# Minibinder mutations against an archaeal glutaredoxin domain-containing protein

The target is a glutaredoxin domain-containing protein from Archaea.

Target sequence: MAEKHKIVVYALSTCPYCKRTKRFLDDHKVAYEHIDVDLLDDSKQDEVLDKVEKLTGMRSFPVVVIGTEHWVGHDEQRLKKALNL

Starting binder: GPSLVEFYKNYPGYGHLSFAEMRLLKKLEKRLEKKLKERGIEADDYIMEEIFTIADDIKAYIESQKVSEDELIDKMADMGIDIYLEMIALQQ

Predicted starting complex, target first:
Amino acid sequence: MAEKHKIVVYALSTCPYCKRTKRFLDDHKVAYEHIDVDLLDDSKQDEVLDKVEKLTGMRSFPVVVIGTEHWVGHDEQRLKKALNL
Amino acid sequence: GPSLVEFYKNYPGYGHLSFAEMRLLKKLEKRLEKKLKERGIEADDYIMEEIFTIADDIKAYIESQKVSEDELIDKMADMGIDIYLEMIALQQ
Repeated sequence: MAEKHKIVVYALSTCPYCKRTKRFLDDHKVAYEHIDVDLLDDSKQDEVLDKVEKLTGMRSFPVVVIGTEHWVGHDEQRLKKALNL
Repeated sequence: GPSLVEFYKNYPGYGHLSFAEMRLLKKLEKRLEKKLKERGIEADDYIMEEIFTIADDIKAYIESQKVSEDELIDKMADMGIDIYLEMIALQQ
């Protein structure tokens, strides 16, 4: 369940939807890791962009990964459901 | 004429941003900072996020006017601020 799953947010540093996702997690005291893809050096950035595109079919952010689930965009309903909130 | 808030209701946004738009969005952020200072508006991080979201939501409308990149950023910033200010005025 959500208590055992690693949470990763792939983000862009200037993206307001990414900031809203991070704020929602912070407000609910949920531990997560985030990666600001636009701040990575070029080789790592390309690697992560390819990974995100392979996972989601697009290079758009935020991308939230919880266990075997993932989605693109800020989605509070889906966050609540995945986190049992 | 119709209010900016009523106009904005037609542009709800998609909840995500593509990596390809990042350079434009970084320029938009700096332009917003400049214009808010010029207008004497103090904006915390929350206010900046609200205005930035509005500005991005209306990007497609402004792009349809076939303007230069600088004009696009300038109009996104001005109109984003104007819509935000009308929104908070209506909350009174």

Every structure and every effect on binding described here is computed, not measured in an experiment.

## Round 1: M22L

Problem: Binder M22, in helix 2, rests against target D38. Can leucine take its place?

Solution: The variant comes out far behind in the prediction, with no reliable pose. Branched leucine may fit less easily than flexible methionine.

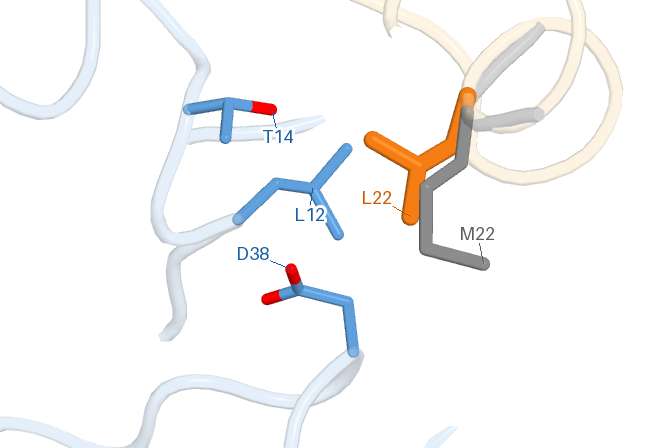
M22L near target L12, T14 and D38, with the old side chain gray, the new one orange and target residues blue. Each close-up shows one of several predicted models, with close polar atoms joined by dashes; the discussion ignores those that don't recur across predictions.

## Round 2: F19G+E49Q

Problem: Binder loop residue F19 touches target L12, D38, Q45 and L49, and shares a backbone hydrogen bond with target R59. Binder E49, in helix 3, touches target K19 and salt-bridges target R23. What do glycine and glutamine do?

Solution: Predicted binding is far worse, and no convincing complex forms. Losing the ring, the charge or both could be responsible.

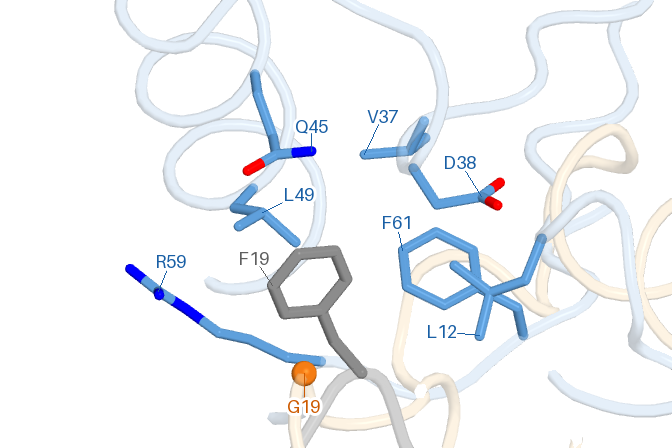
F19G laid onto the earlier pose, near target L12, D38, Q45 and L49.

## Round 3: L17R+E49R

Problem: Binder loop residue L17 contacts target C15 and Y17, with a backbone hydrogen bond to target F61. Binder E49 pairs with target R23. How does arginine fare at both?

Solution: The pair falls far behind in the prediction, its placement uncertain. Repulsion from target K19 and R23 is plausible, but neither mutation is tested alone.

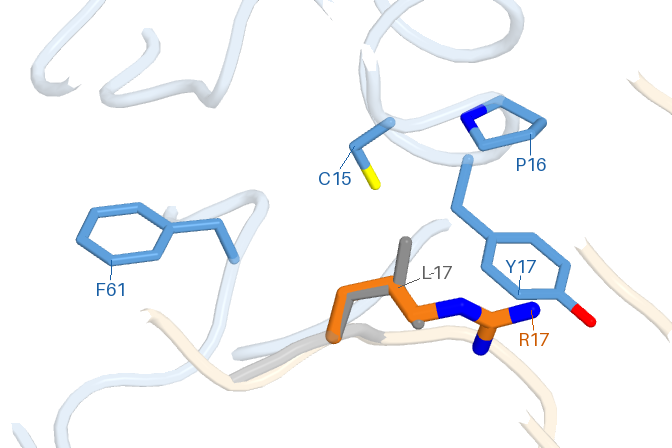
L17R near target C15, P16, Y17 and F61.

## Round 4: F19S

Problem: The ring of binder F19 lies against target L12 and L49. Will small, polar serine serve?

Solution: It is predicted to bind far worse and has no dependable pose. Those leucines probably need a large nonpolar partner.

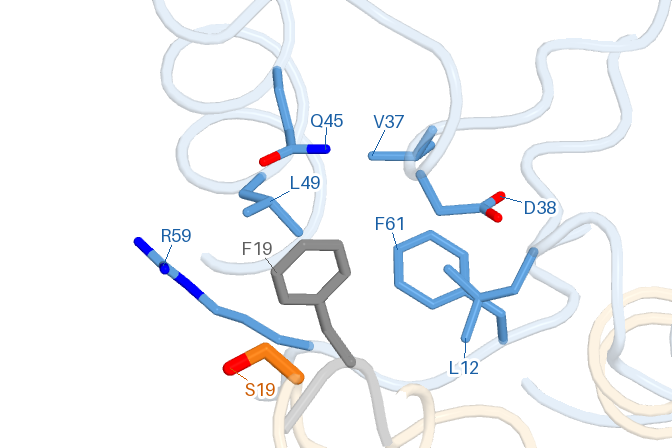
F19S laid onto the earlier pose, near target L12, L49 and F61.

## Round 5: F52M

Problem: Binder F52, in helix 3, meets target T14 and P16. What happens with methionine?

Solution: It comes out far ahead in the prediction, replacing the start as the best design so far. M52 keeps the contact with target P16, while binder K26 now reaches target T14. A slimmer nonpolar chain may let the helices settle better.

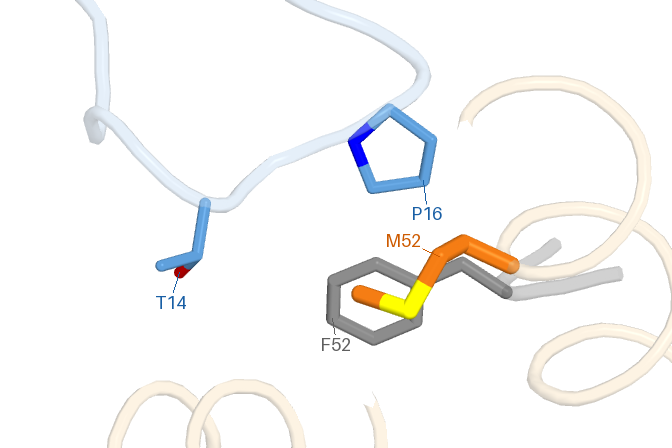
F52M beside target T14 and P16.

## Round 6: S18W

Problem: Binder loop residue S18 only grazes target L12, R59 and S60. What does tryptophan bring?

Solution: Far worse predicted binding follows. W18 meets target Y17 and forms a backbone hydrogen bond with target H74, suggesting that its bulk displaces the loop.

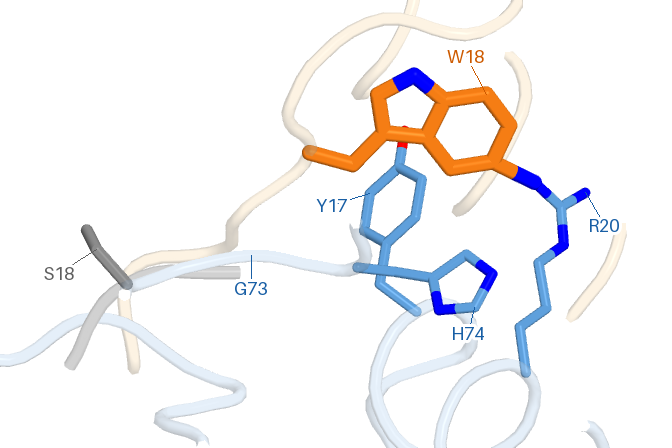
S18W near target Y17 and H74, with the old binder laid onto the new pose.

## Round 7: L17Q

Problem: Binder L17 sits against target C15 and Y17. Does glutamine suit this spot?

Solution: The variant is predicted to bind worse. Its contacts are unchanged, so the cost may lie in partly burying a polar amide.

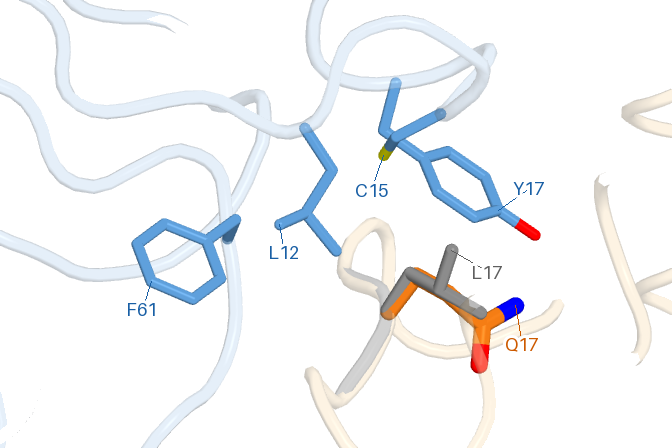
L17Q near target C15, Y17 and F61.

## Round 8: T53I

Problem: Binder T53, in helix 3, touches target Y17 and R20, hydrogen-bonding to the latter. How does isoleucine compare?

Solution: It is predicted to bind better and is carried forward. I53 lies against target P16 and Y17, where nonpolar packing apparently outweighs the lost hydrogen bond.

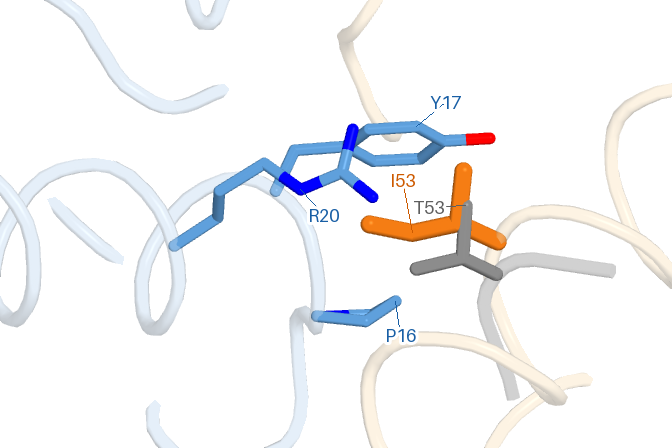
T53I beside target P16, Y17 and R20.

## Round 9: L17Y+D56H

Problem: Binder L17 touches target C15 and Y17, and binder D56, in helix 3, hydrogen-bonds to that same tyrosine. What if they become tyrosine and histidine?

Solution: The pair comes out ahead in the prediction and joins the best design so far. Binder Y17 adds contact with target P16, while H56 has no stable partner. Binder Y46 and E49 engage target R20, and binder M22 leaves target L12. Credit cannot be assigned to either mutation alone.

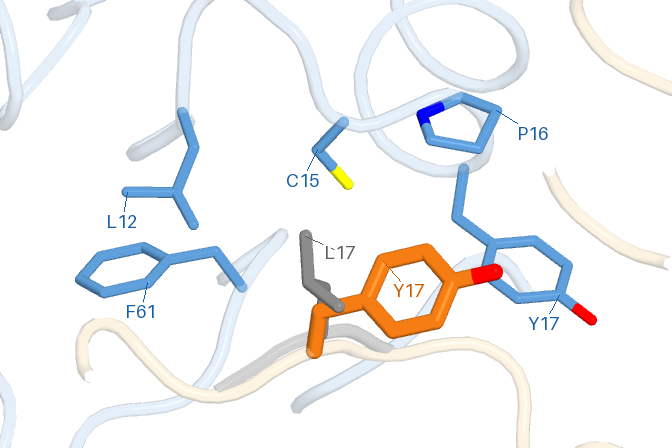
L17Y near target C15, P16, Y17 and F61.

## Round 10: Y46E

Problem: Binder Y46, in helix 3, meets target R20 through packing and a backbone hydrogen bond. What does glutamate do here?

Solution: The prediction is about level, so Y46 stays. E46 salt-bridges target R23, but binder E49 loses its bridge to target R20. Gains and losses may cancel.

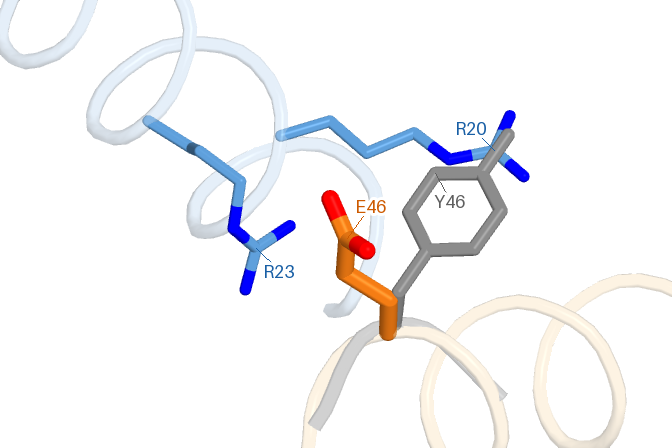
Y46E beside target R20 and R23.

## Round 11: L25F

Problem: Binder L25, in helix 2, touches target C15. How does phenylalanine fare?

Solution: It lands far behind in the prediction. F25 finds no lasting contact, and the salt bridge from binder E29 to target K19 is among the losses elsewhere. The ring is probably too bulky.

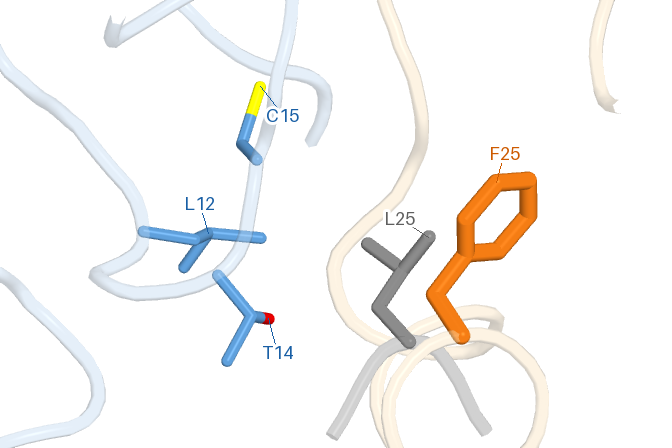
L25F near target L12, T14 and C15.

## Round 12: Y17A

Problem: Binder Y17 contacts target C15, P16 and Y17. What follows from trimming it to alanine?

Solution: Predicted binding is about the same, and tyrosine stays. A17 still touches target Y17 and keeps the backbone bond to target F61. New hydrogen bonds from binder H56 and D57 to target Y17 may offset the lost packing.

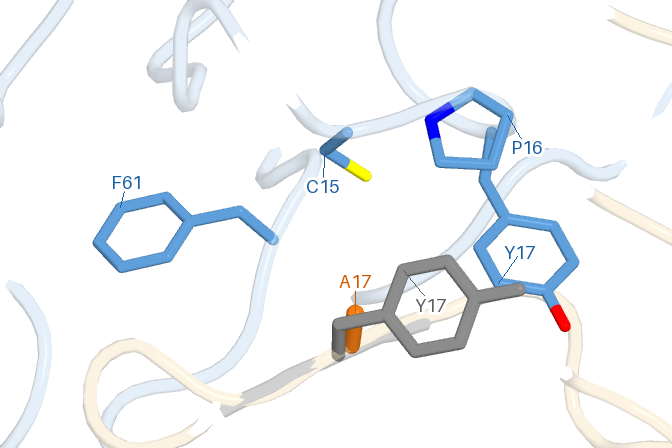
Binder Y17A near target C15, P16, Y17 and F61.

## Round 13: H16F

Problem: Binder loop residue H16 rests on target S60 and V72. What changes with phenylalanine?

Solution: The designs roughly tie in the prediction, and H16 remains. F16 keeps both contacts and adds target G73, so either ring seems to fit.

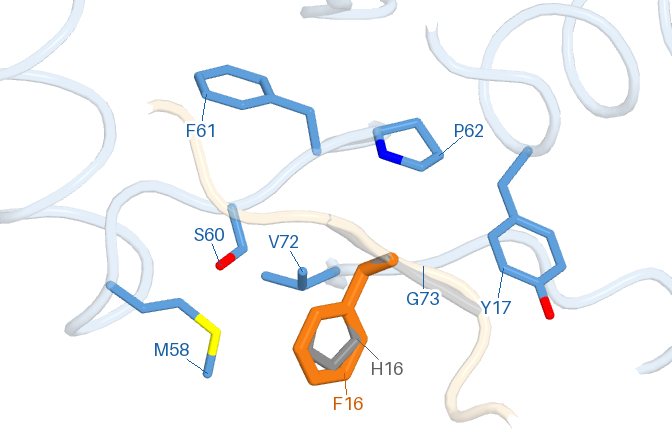
H16F near target S60, V72 and G73.

## Round 14: F19S

Problem: Binder F19 now touches target F61 as well as L12, D38, Q45 and L49. How does serine do in this setting?

Solution: It comes out behind in the prediction. Only the backbone bond to target R59 survives, which points to lost ring packing as the cause.

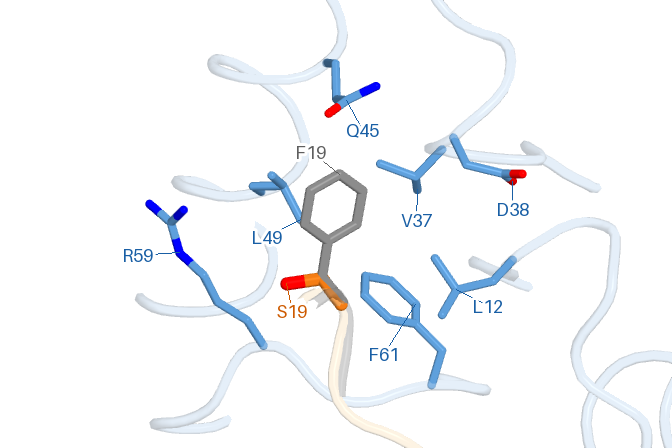
F19S near target L12, L49, R59 and F61.

## Round 15: F19E

Problem: Can glutamate replace binder F19 against target L12, L49 and F61?

Solution: This variant is predicted to bind far worse. E19 holds no consistent contact and the pose shifts, with binder G13 and Y14 taking over the partners of G15 and H16. The largely nonpolar patch likely disfavors a charge.

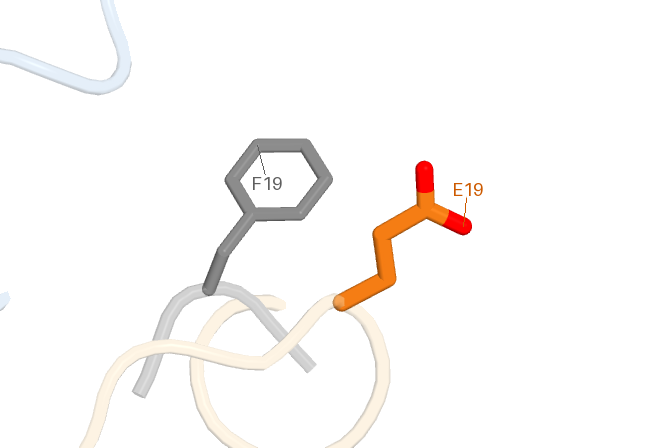
F19E, with the old binder laid onto the new pose and no target residue close enough to draw.

## Round 16: M52E

Problem: Binder M52 leans on target P16. What does similarly sized glutamate do?

Solution: The prediction puts it far behind. E52 still touches target P16, but holding a charge against that nonpolar ring is probably costly.

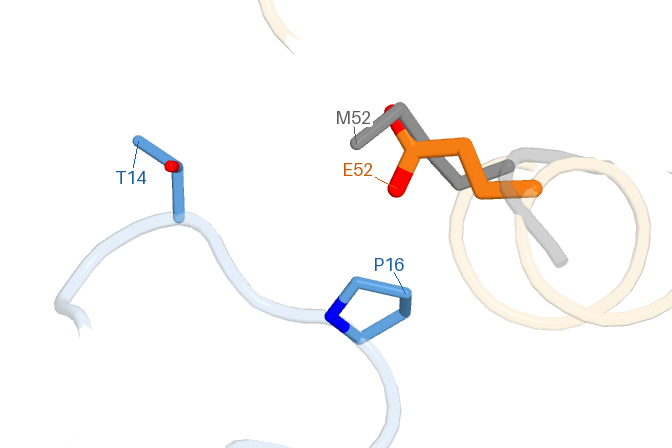
M52E beside target T14 and P16.

## Round 17: Y17F+D45N

Problem: Binder Y17 contacts target C15, P16 and Y17, while binder D45, in helix 3, just brushes target R23. What if they become phenylalanine and asparagine?

Solution: Together they are predicted to bind far worse. F17 keeps the same partners and N45 has no steady one. Elsewhere, binder F19 leaves target F61, E29 loses its salt bridge and Y46 its backbone bond. The local contacts do not explain the drop or single out either mutation.

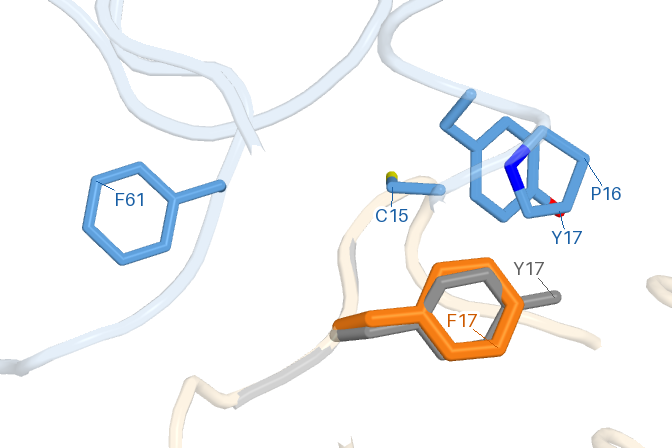
Binder Y17F near target C15, P16, Y17 and F61.

## Round 18: G15H+E49W

Problem: Binder loop residue G15 shares a backbone hydrogen bond with target H74. Binder E49 touches target P16 and K19 and salt-bridges target R20 and R23. How do histidine and tryptophan compare?

Solution: They come out behind in the prediction. H15 adds contact with target Y17 and further bonding to target H74, while W49 keeps the packing without the salt bridges. Lost charge pairing may dominate, though the two effects cannot be separated.

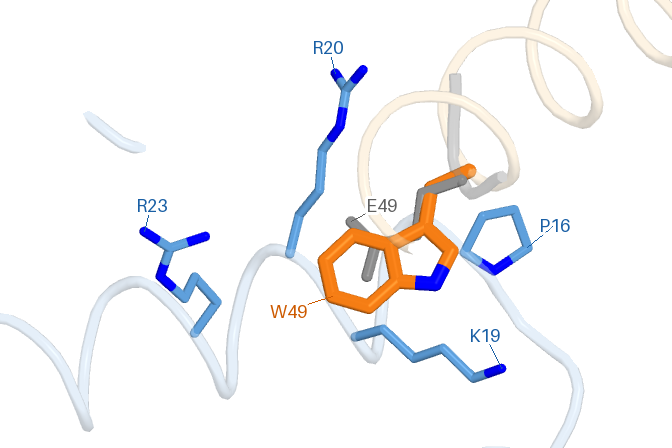
E49W near target P16, K19, R20 and R23.

## The design with L17Y+F52M+T53I+D56H

The best design overall comes from round 9 and is predicted to bind far better than the start, with a confidently modelled interface.

Final binder: GPSLVEFYKNYPGYGHYSFAEMRLLKKLEKRLEKKLKERGIEADDYIMEEIMIIAHDIKAYIESQKVSEDELIDKMADMGIDIYLEMIALQQ

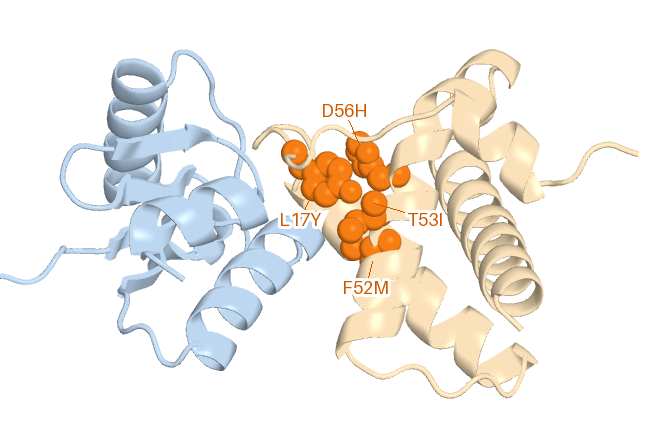
The whole final complex, with the target pale blue, the binder pale orange and side chains that differ from the start as orange spheres.

## What this target wants from a binder

The predictions favor a binder loop whose backbone at positions 15, 17 and 19 hydrogen-bonds to target H74, F61 and R59, respectively. Binder F19 supplies a large nonpolar ring against target L12, L49 and F61. Binder position 16 accepts histidine or phenylalanine, and position 17 tyrosine or alanine.

On the binder's helices, they favor flexible, nonpolar M52 against target P16 and branched I53 against target P16 and Y17. Acidic binder E49 appears well matched to target R20 and R23, although it is never changed alone.

In the binder, the predictions argue against small or charged residues at 19, glutamate or phenylalanine at 52, glutamine at 17, leucine at 22, and bulky rings at 18 or 25.